Biochemist: The target is autophagy-related protein 8 C (Atg8C) from Monocercomonoides exilis: MGKESAFKSKMSFEARKNEVDKIRRKYPDRIPIICEKSEKSAIPEMSQKKFLVQESITVGEFLTIIRKNIKLNASESIFLFVDNTIPSTGSPLSVVYEDYKSKHPKDDGFLYLTYAGEATFGNL

The starting binder is a nanobody: QVQLQESGGGLVQAGGSLRLSCATSTHLSRHMVYAWFRQAPGKEREFVAVLDLSVDSTDYANSVKNRFTISRDNAKNTVYLQMNSLKPEDTAVYYCAATGVTGWEYRPENFLNWGQGTQVTVSS

A model of the two together, with the target as the first chain:
């Protein structure tokens, strides 16, 4: 298991849970996501880590958003991780989210993702 | 992928009005967020107005509140920006955009679909 999220280190469980509950009430068809750079990766860190994502958005579409946020060149590879595994780029984030919640039933309700450049791919 | 095309820009005197139209290539989706952004010369693209169909809500930048109104016509697959009481500082290229991904703010980086823009020039 990798290092715990920096977001989790800054906010109490109760505060995170309350934020998810509020957001899910207002936007029941959106997935609340925390997406952070892998600590070992040298690629730029996004200024924004919290996202609300419509259920049909795929992993690949979300990667496109990440690339725009960090302004990567088209030739540079980026990978997205959930629990140190790489989800299929064709998978809807709703599927990834439900799987994540089944594996983390007592967590706060955010989907936690990590992104990394190709150079750190094998060091997760 | 949804295609967006703006129209209705032009030259107008201060205090005047214009209505911008954004024609979409698909039906307006309750799972999407539709927004107007603008970019003045030498400035970054900035948020103007948003229509979130999933919760049937609108929001506006403070600089345009009570002067601009975002609306839609579902039968015509069109989003509108009614601009009243125009000021010279409203001079910009106006862009229509759509996304299924947001943060807690409406940032241009989170919008995947963009129109080509329409020029609005407000003379004093």
């Amino acid at each position: 298991m990798g290092k715990e999220s920096a977001f989790k280190s800054k906010m109490s469980f109760e505060a995170r849970k309350n934020e998810v509950d509020k957001i899910r009430r207002k936007y029941p068809d959106r997935i609340p996501i925390i997406c952070e750079k892998s600590e070992k990766s040298a690629i730029p860190e996004m200024s924004q880590k919290k996202f609300l994502v419509q259920e049909s958005i795929t992993v690949g579409e979300f990667l496109t958003i990440i690339r725009k946020n960090i302004k990567l060149n088209a030739s540079e590879s980026i990978f997205l991780f959930v629990d140190n595994t790489i989800p299929s780029t064709g998978s809807p984030l709703s599927v990834v989210y439900e799987d994540y919640k089944s594996k983390h039933p007592k967590d706060d309700g955010f989907l936690y993702l990590t992104y990394a450049g190709e150079a750190t791919f094998g060091n997760l | 992928q949804v295609q967006l095309q703006e129209s209705g820009g032009g030259l107008v005197q201060a205090g005047g009005s214009l209505r911008l139209s954004c024609a979409t290539s698909t039906h307006l989706s309750r799972h999407m967020v539709y927004a107007w952004f603008r970019q003045a010369p030498g400035k970054e693209r900035e948020f103007v107005a948003v229509l979130d169909l999933s919760v049937d809500s609108t929001d506006y930048a403070n600089s345009v509140k009570n002067r601009f109104t975002i609306s839609r016509d579902n039968a015509k697959n069109t989003v509108y920006l009614q601009m009243n009481s125009l000021k010279p500082e409203d001079t910009a290229v106006y862009y229509c955009a759509a996304t299924g991904v947001t943060g807690w703010e409406y940032r241009p980086e989170n919008f995947l679909n963009w129109g080509q823009g329409t020029q609005v020039t407000v003379s004093s």

Where do they meet?

Structural biologist: All structures and binding effects here are computed, not measured. Numbering runs sequentially along each chain, without an antibody scheme. The binder's CDR3 pairs with the backbone of target L52 and Q54 and covers hydrophobic residues including I23, F51, V53 and I65. CDR1 and CDR2 lie by the target loop carrying Y27, D29 and R30.

Biochemist: Binder M32, in CDR1, has no steady target contact. Does M32D strengthen or weaken the complex?

Structural biologist: It is predicted to strengthen it, making this design the current lead. D32 forms a salt bridge with target R30 and rests against Q54. That pairing probably outweighs the like charge of nearby target D29 and the loss of binder H31's hydrogen bond to it.

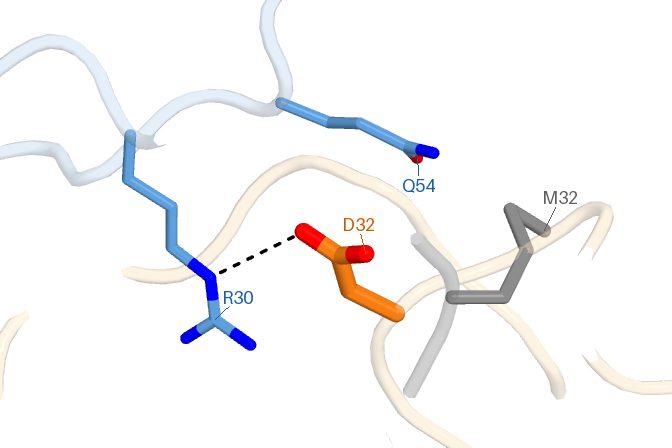
M32D beside target R30 and Q54, with the old side chain gray, the new one orange and target residues blue. These views use one predicted model apiece and draw its polar contacts as dashes; the text goes by what most predictions agree on, which may be fewer bonds.

Biochemist: In CDR3, E109 lies against target K68 and N69. Is E109S an upgrade or a downgrade?

Structural biologist: Neither; a sideways move in predicted binding. Serine keeps both contacts and hydrogen-bonds to N69, suggesting that the glutamate's charge is dispensable.

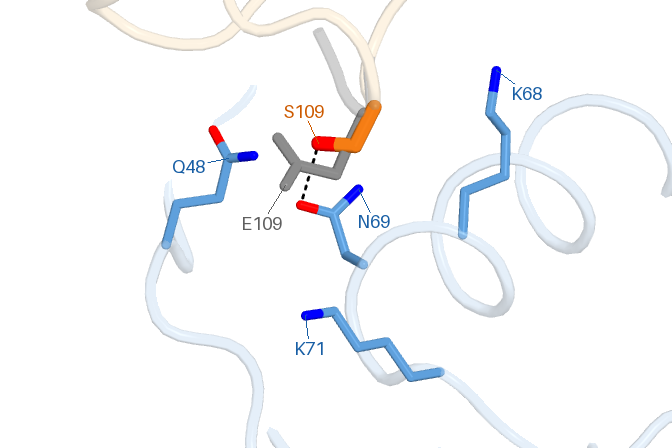
E109S with target Q48, K68, N69 and K71.

Biochemist: CDR3's R107 hydrogen-bonds to target S47. Is R107K tolerated without loss of affinity?

Structural biologist: Yes, with predicted affinity about unchanged. Lysine preserves the charge and that bond, so it seems an adequate substitute, but the current lead keeps arginine.

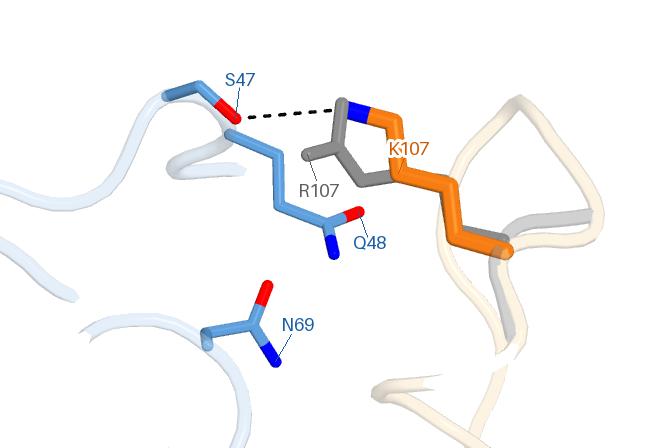
R107K with target S47, Q48 and N69.

Biochemist: Back at binder E109, beside target K68 and N69, does E109Q make the nanobody attach better?

Structural biologist: No, it is expected to attach about as before. Glutamine touches N69 but leaves K68, so that contact apparently matters little. E109 stays.

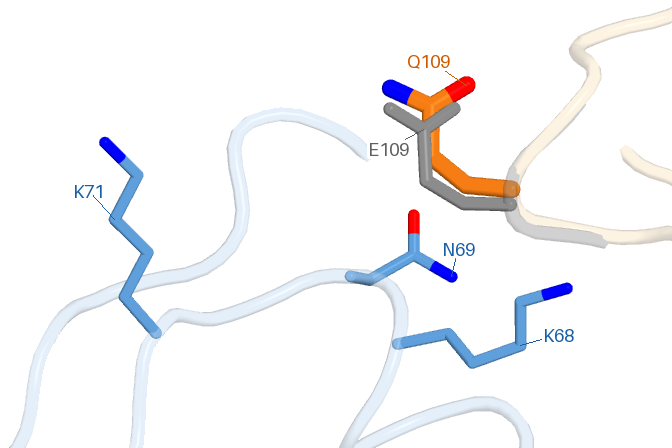
E109Q with target K68, N69 and K71.

Biochemist: P108 in CDR3 only grazes target K68. Does P108I strengthen or weaken the complex?

Structural biologist: It greatly strengthens the modelled complex and joins the current lead. I108 has no steady target contact, so direct packing cannot explain this. Elsewhere, binder S29's backbone gains a hydrogen bond to target Q54, and binder T102 gains one to the backbone of target L52. Removing proline may let the loop settle better.

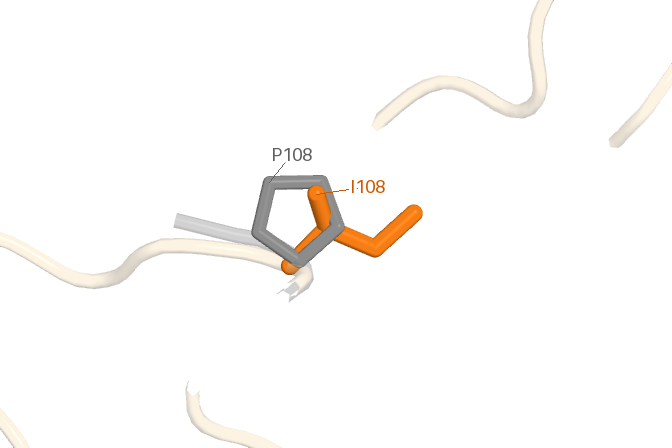
P108I, with no target residue close enough to be drawn.

Biochemist: CDR1's H31 now just brushes target Q54. Is H31R an upgrade or a downgrade?

Structural biologist: A predicted downgrade. Arginine also merely brushes Q54, while binder S29 loses its bond there and binder R30 loses a salt bridge with target E61. The longer side chain may unsettle its neighbours.

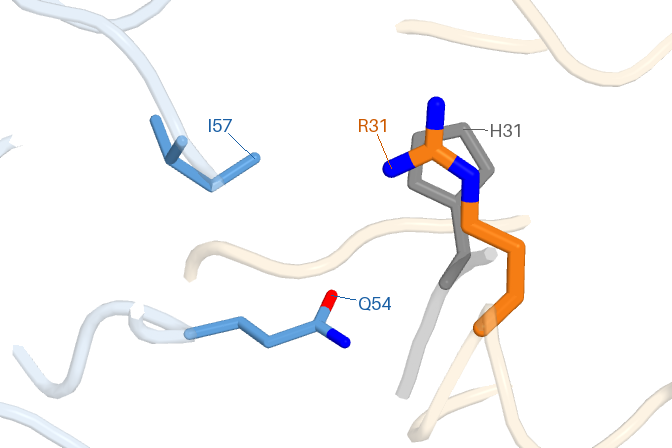
H31R with target Q54 and I57.

Biochemist: In CDR3, W104 hydrogen-bonds to target E19 and nestles among I23, K50, F51 and L52, while binder F111 makes a backbone hydrogen bond to target K68. Are W104K and F111D tolerated together?

Structural biologist: No, predicted affinity falls sharply, and the binder cannot be placed reliably. Exchanging two aromatic rings for charges probably destroys hydrophobic packing, though neither mutation can be blamed separately.

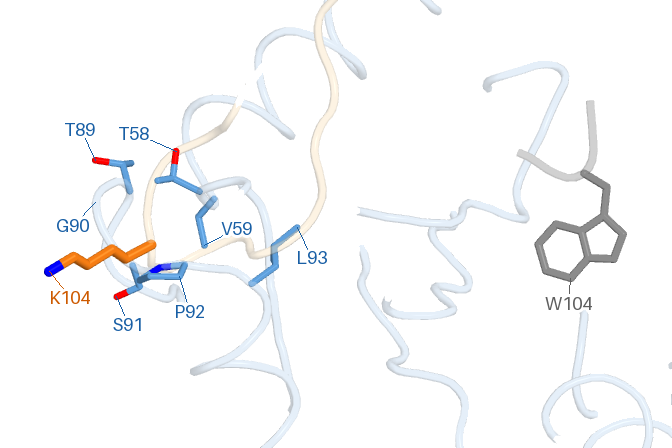
W104K, with the variant laid onto the earlier design's pose, near target T58, V59, T89, P92 and L93.

Biochemist: With W104P alone replacing that ring between target I23 and L52, does the binder attach better?

Structural biologist: No, it is predicted to attach less well. Proline touches only target Q48 and K50. It probably cannot fill the hydrophobic pocket, and it has no ring NH to offer E19.

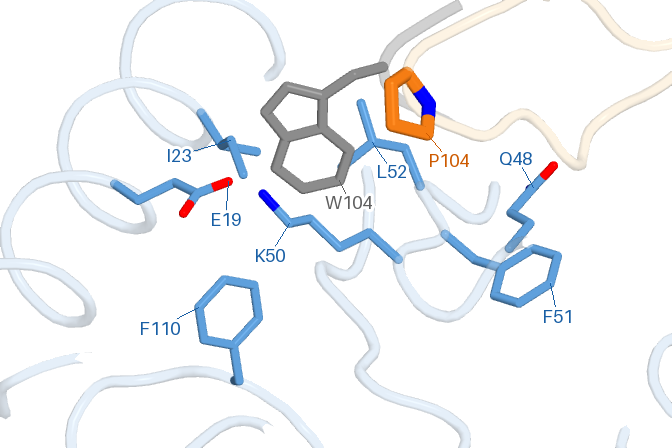
W104P with target E19, I23, Q48, K50, F51, L52 and F110.

Biochemist: CDR3's N110 hydrogen-bonds to target Q48 and N69. Does N110M strengthen or weaken the complex?

Structural biologist: It weakens it in the prediction. Methionine lies against target Q48 and F51 but gives up both bonds. This spot seems to prefer a polar partner, even though neighbouring binder residues gain hydrogen bonds.

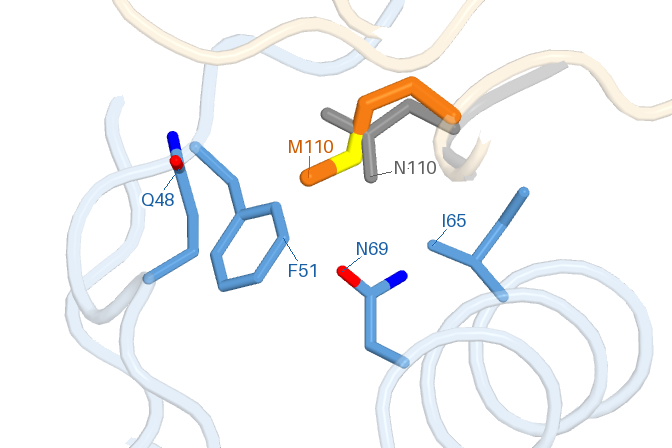
N110M with target Q48, F51, I65 and N69.

Biochemist: G100 in CDR3 pairs backbone to backbone with target Q54. Is G100A an upgrade or a downgrade?

Structural biologist: A large downgrade in computed binding. Alanine keeps the bond and touches target Q54 and I57, but binder D32 and T102 each lose a hydrogen bond. Even a methyl group may crowd this close approach or restrict the backbone.

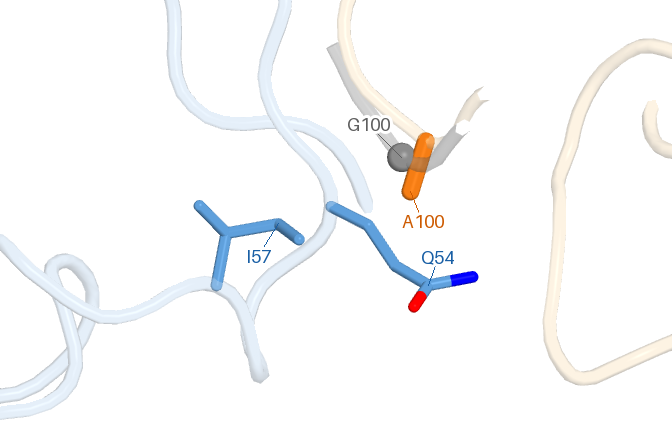
G100A with target Q54 and I57.

Biochemist: The binder's own R30, in CDR1, has a backbone hydrogen bond to target Q54 and a salt bridge with E61. Is R30H tolerated?

Structural biologist: Yes, with expected affinity about the same. Histidine keeps the backbone bond and loses the bridge, which apparently contributes little from here. The current lead stands.

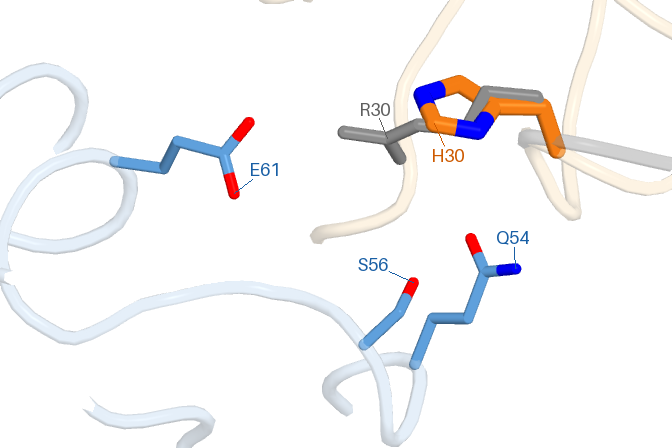
Binder R30H with target Q54, S56 and E61.

Biochemist: Binder H31 skims target Q54, and S54 in CDR2 hydrogen-bonds to target R30. After H31R and S54K together, does the binder attach better?

Structural biologist: Yes, it is predicted to, and both enter the current lead. R31 forms a salt bridge with target E61, and K54 another with target D29, while binder W104 also reaches target F110. Since H31R alone fares worse, K54 makes the difference in this pairing, perhaps by shifting the binder so that both acids find partners. Its effect without R31 is unknown.

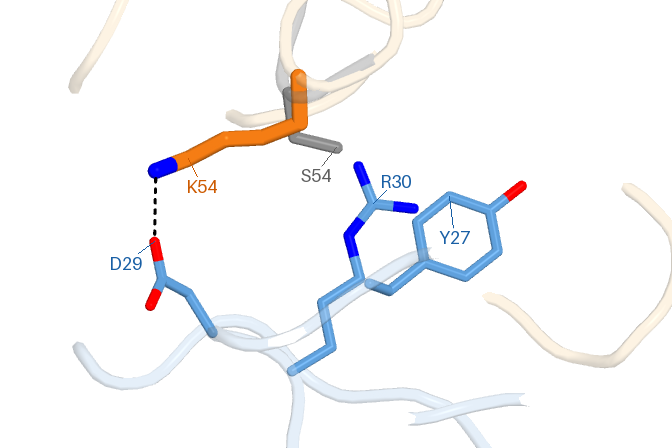
S54K with target Y27, D29 and R30.

Biochemist: Binder D32 now bridges to target R30 and hydrogen-bonds to Q54. Does D32N strengthen or weaken the complex?

Structural biologist: It greatly weakens the modelled complex. Asparagine loses the salt bridge and scarcely reaches Q54. The two side chains are similar in shape, which points to the negative charge as the important feature.

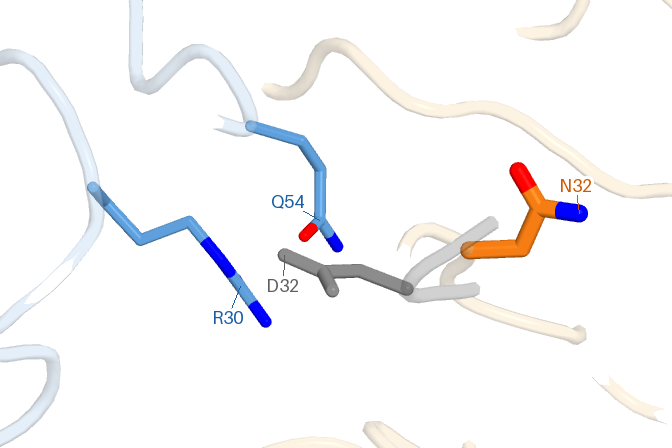
D32N with target R30 and Q54.

Biochemist: Binder N110 bonds to target Q48 and N69 and also touches I65. Is N110D an upgrade or a downgrade?

Structural biologist: Neither, by the prediction, so N110 stays. Aspartate leaves I65 but, unlike methionine, retains both hydrogen bonds, which seem to be what counts.

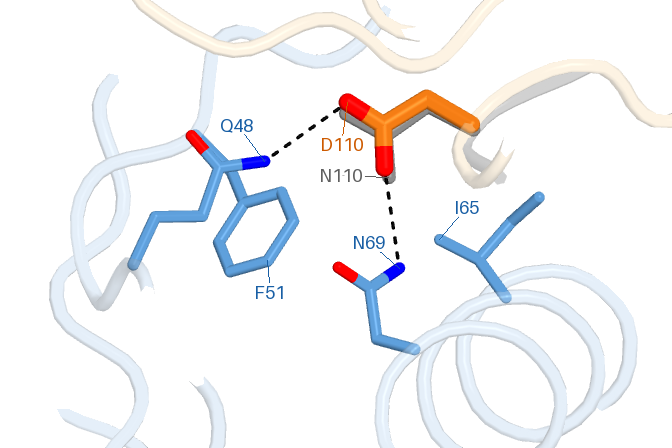
N110D with target Q48, F51, I65 and N69.

Biochemist: In CDR3, G100 pairs with target Q54, and G103 lightly touches target K50, F51 and L52. Are G100R and G103Q tolerated together?

Structural biologist: No, much of the predicted affinity is lost, and no dependable arrangement emerges. Added bulk may obstruct the backbone pairing, consistent with G100A, but the two mutations' effects cannot be separated.

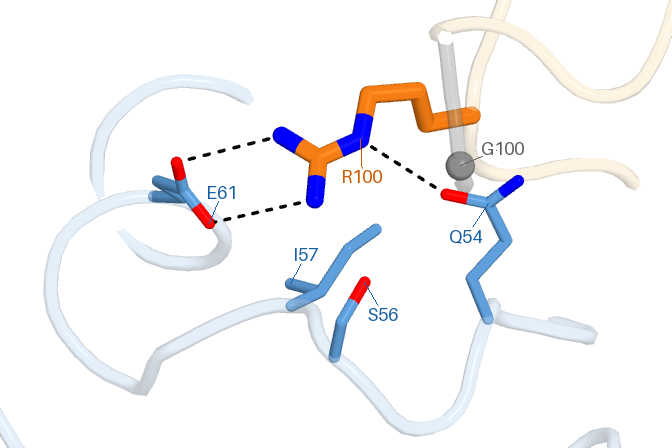
G100R with target Q54, S56, I57 and E61.

Biochemist: CDR3's L112 rests on target E61 and I65. With L112Y, plus G100Q at the glycine facing target Q54, does the binder attach better?

Structural biologist: No, it is expected to attach far less well, and its placement is too uncertain to read contacts. Losing the glycine is again a plausible cause, though tyrosine may contribute.

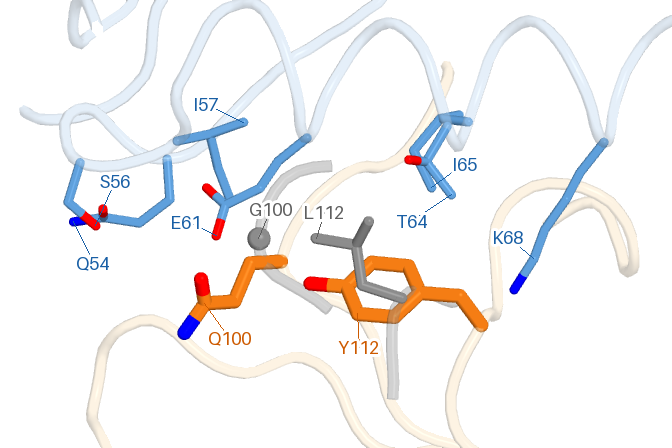
L112Y and G100Q with target Q54, I57, E61, T64, I65 and K68.

Biochemist: Binder R31 has its salt bridge with target E61. Does R31K strengthen or weaken the complex?

Structural biologist: It is predicted to weaken it. Lysine only grazes target Q54, I57 and E61, and binder S29 and D32 each lose a hydrogen bond to Q54. Charge alone seems insufficient; the bridge may need arginine's reach and broad tip.

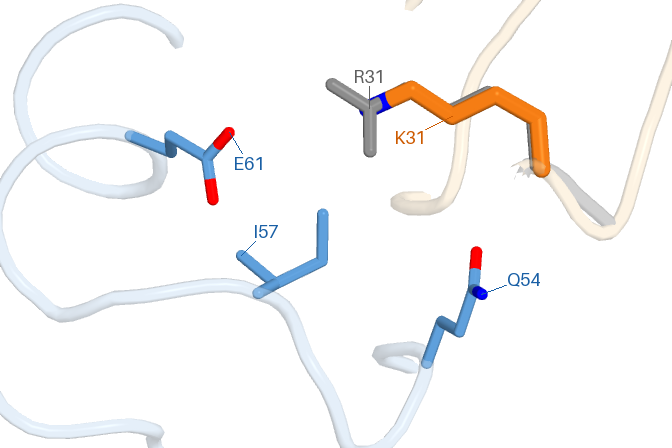
R31K with target Q54, I57 and E61.

Biochemist: Which design comes out best overall?

Structural biologist: The one carrying H31R, M32D, S54K and P108I, with a confidently modelled interface and far better predicted binding than the start: QVQLQESGGGLVQAGGSLRLSCATSTHLSRRDVYAWFRQAPGKEREFVAVLDLKVDSTDYANSVKNRFTISRDNAKNTVYLQMNSLKPEDTAVYYCAATGVTGWEYRIENFLNWGQGTQVTVSS

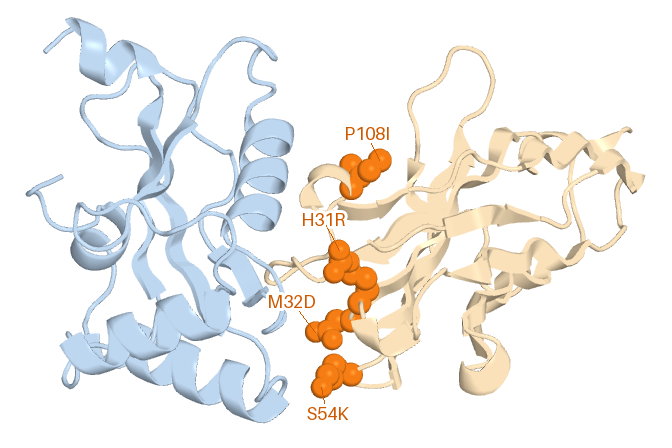
The final complex, with the target pale blue, the binder pale orange and side chains that differ from the start as orange spheres.

Biochemist: So what does this target want from a binder?

Structural biologist: The predictions favor a CDR3 that lies close against the target backbone, with glycine at 100 and T102 pairing with target Q54 and L52. Binder V101 and L112 cover the hydrophobic surface around target I65, and tryptophan at 104 fills the pocket by target I23. Binder position 110 suits a short hydrogen-bonding side chain, and 108 does better with isoleucine than proline.

Around that core, they favor matched charges: binder D32 against target R30, and binder R31 and K54, as a pair, against target E61 and D29. Binder positions 30, 107 and 109 tolerate the substitutions tried. The changes to avoid are adding a side chain at 100, removing the aromatic ring at 104, neutralizing 32, making 110 hydrophobic, and using lysine at 31 or arginine there without K54.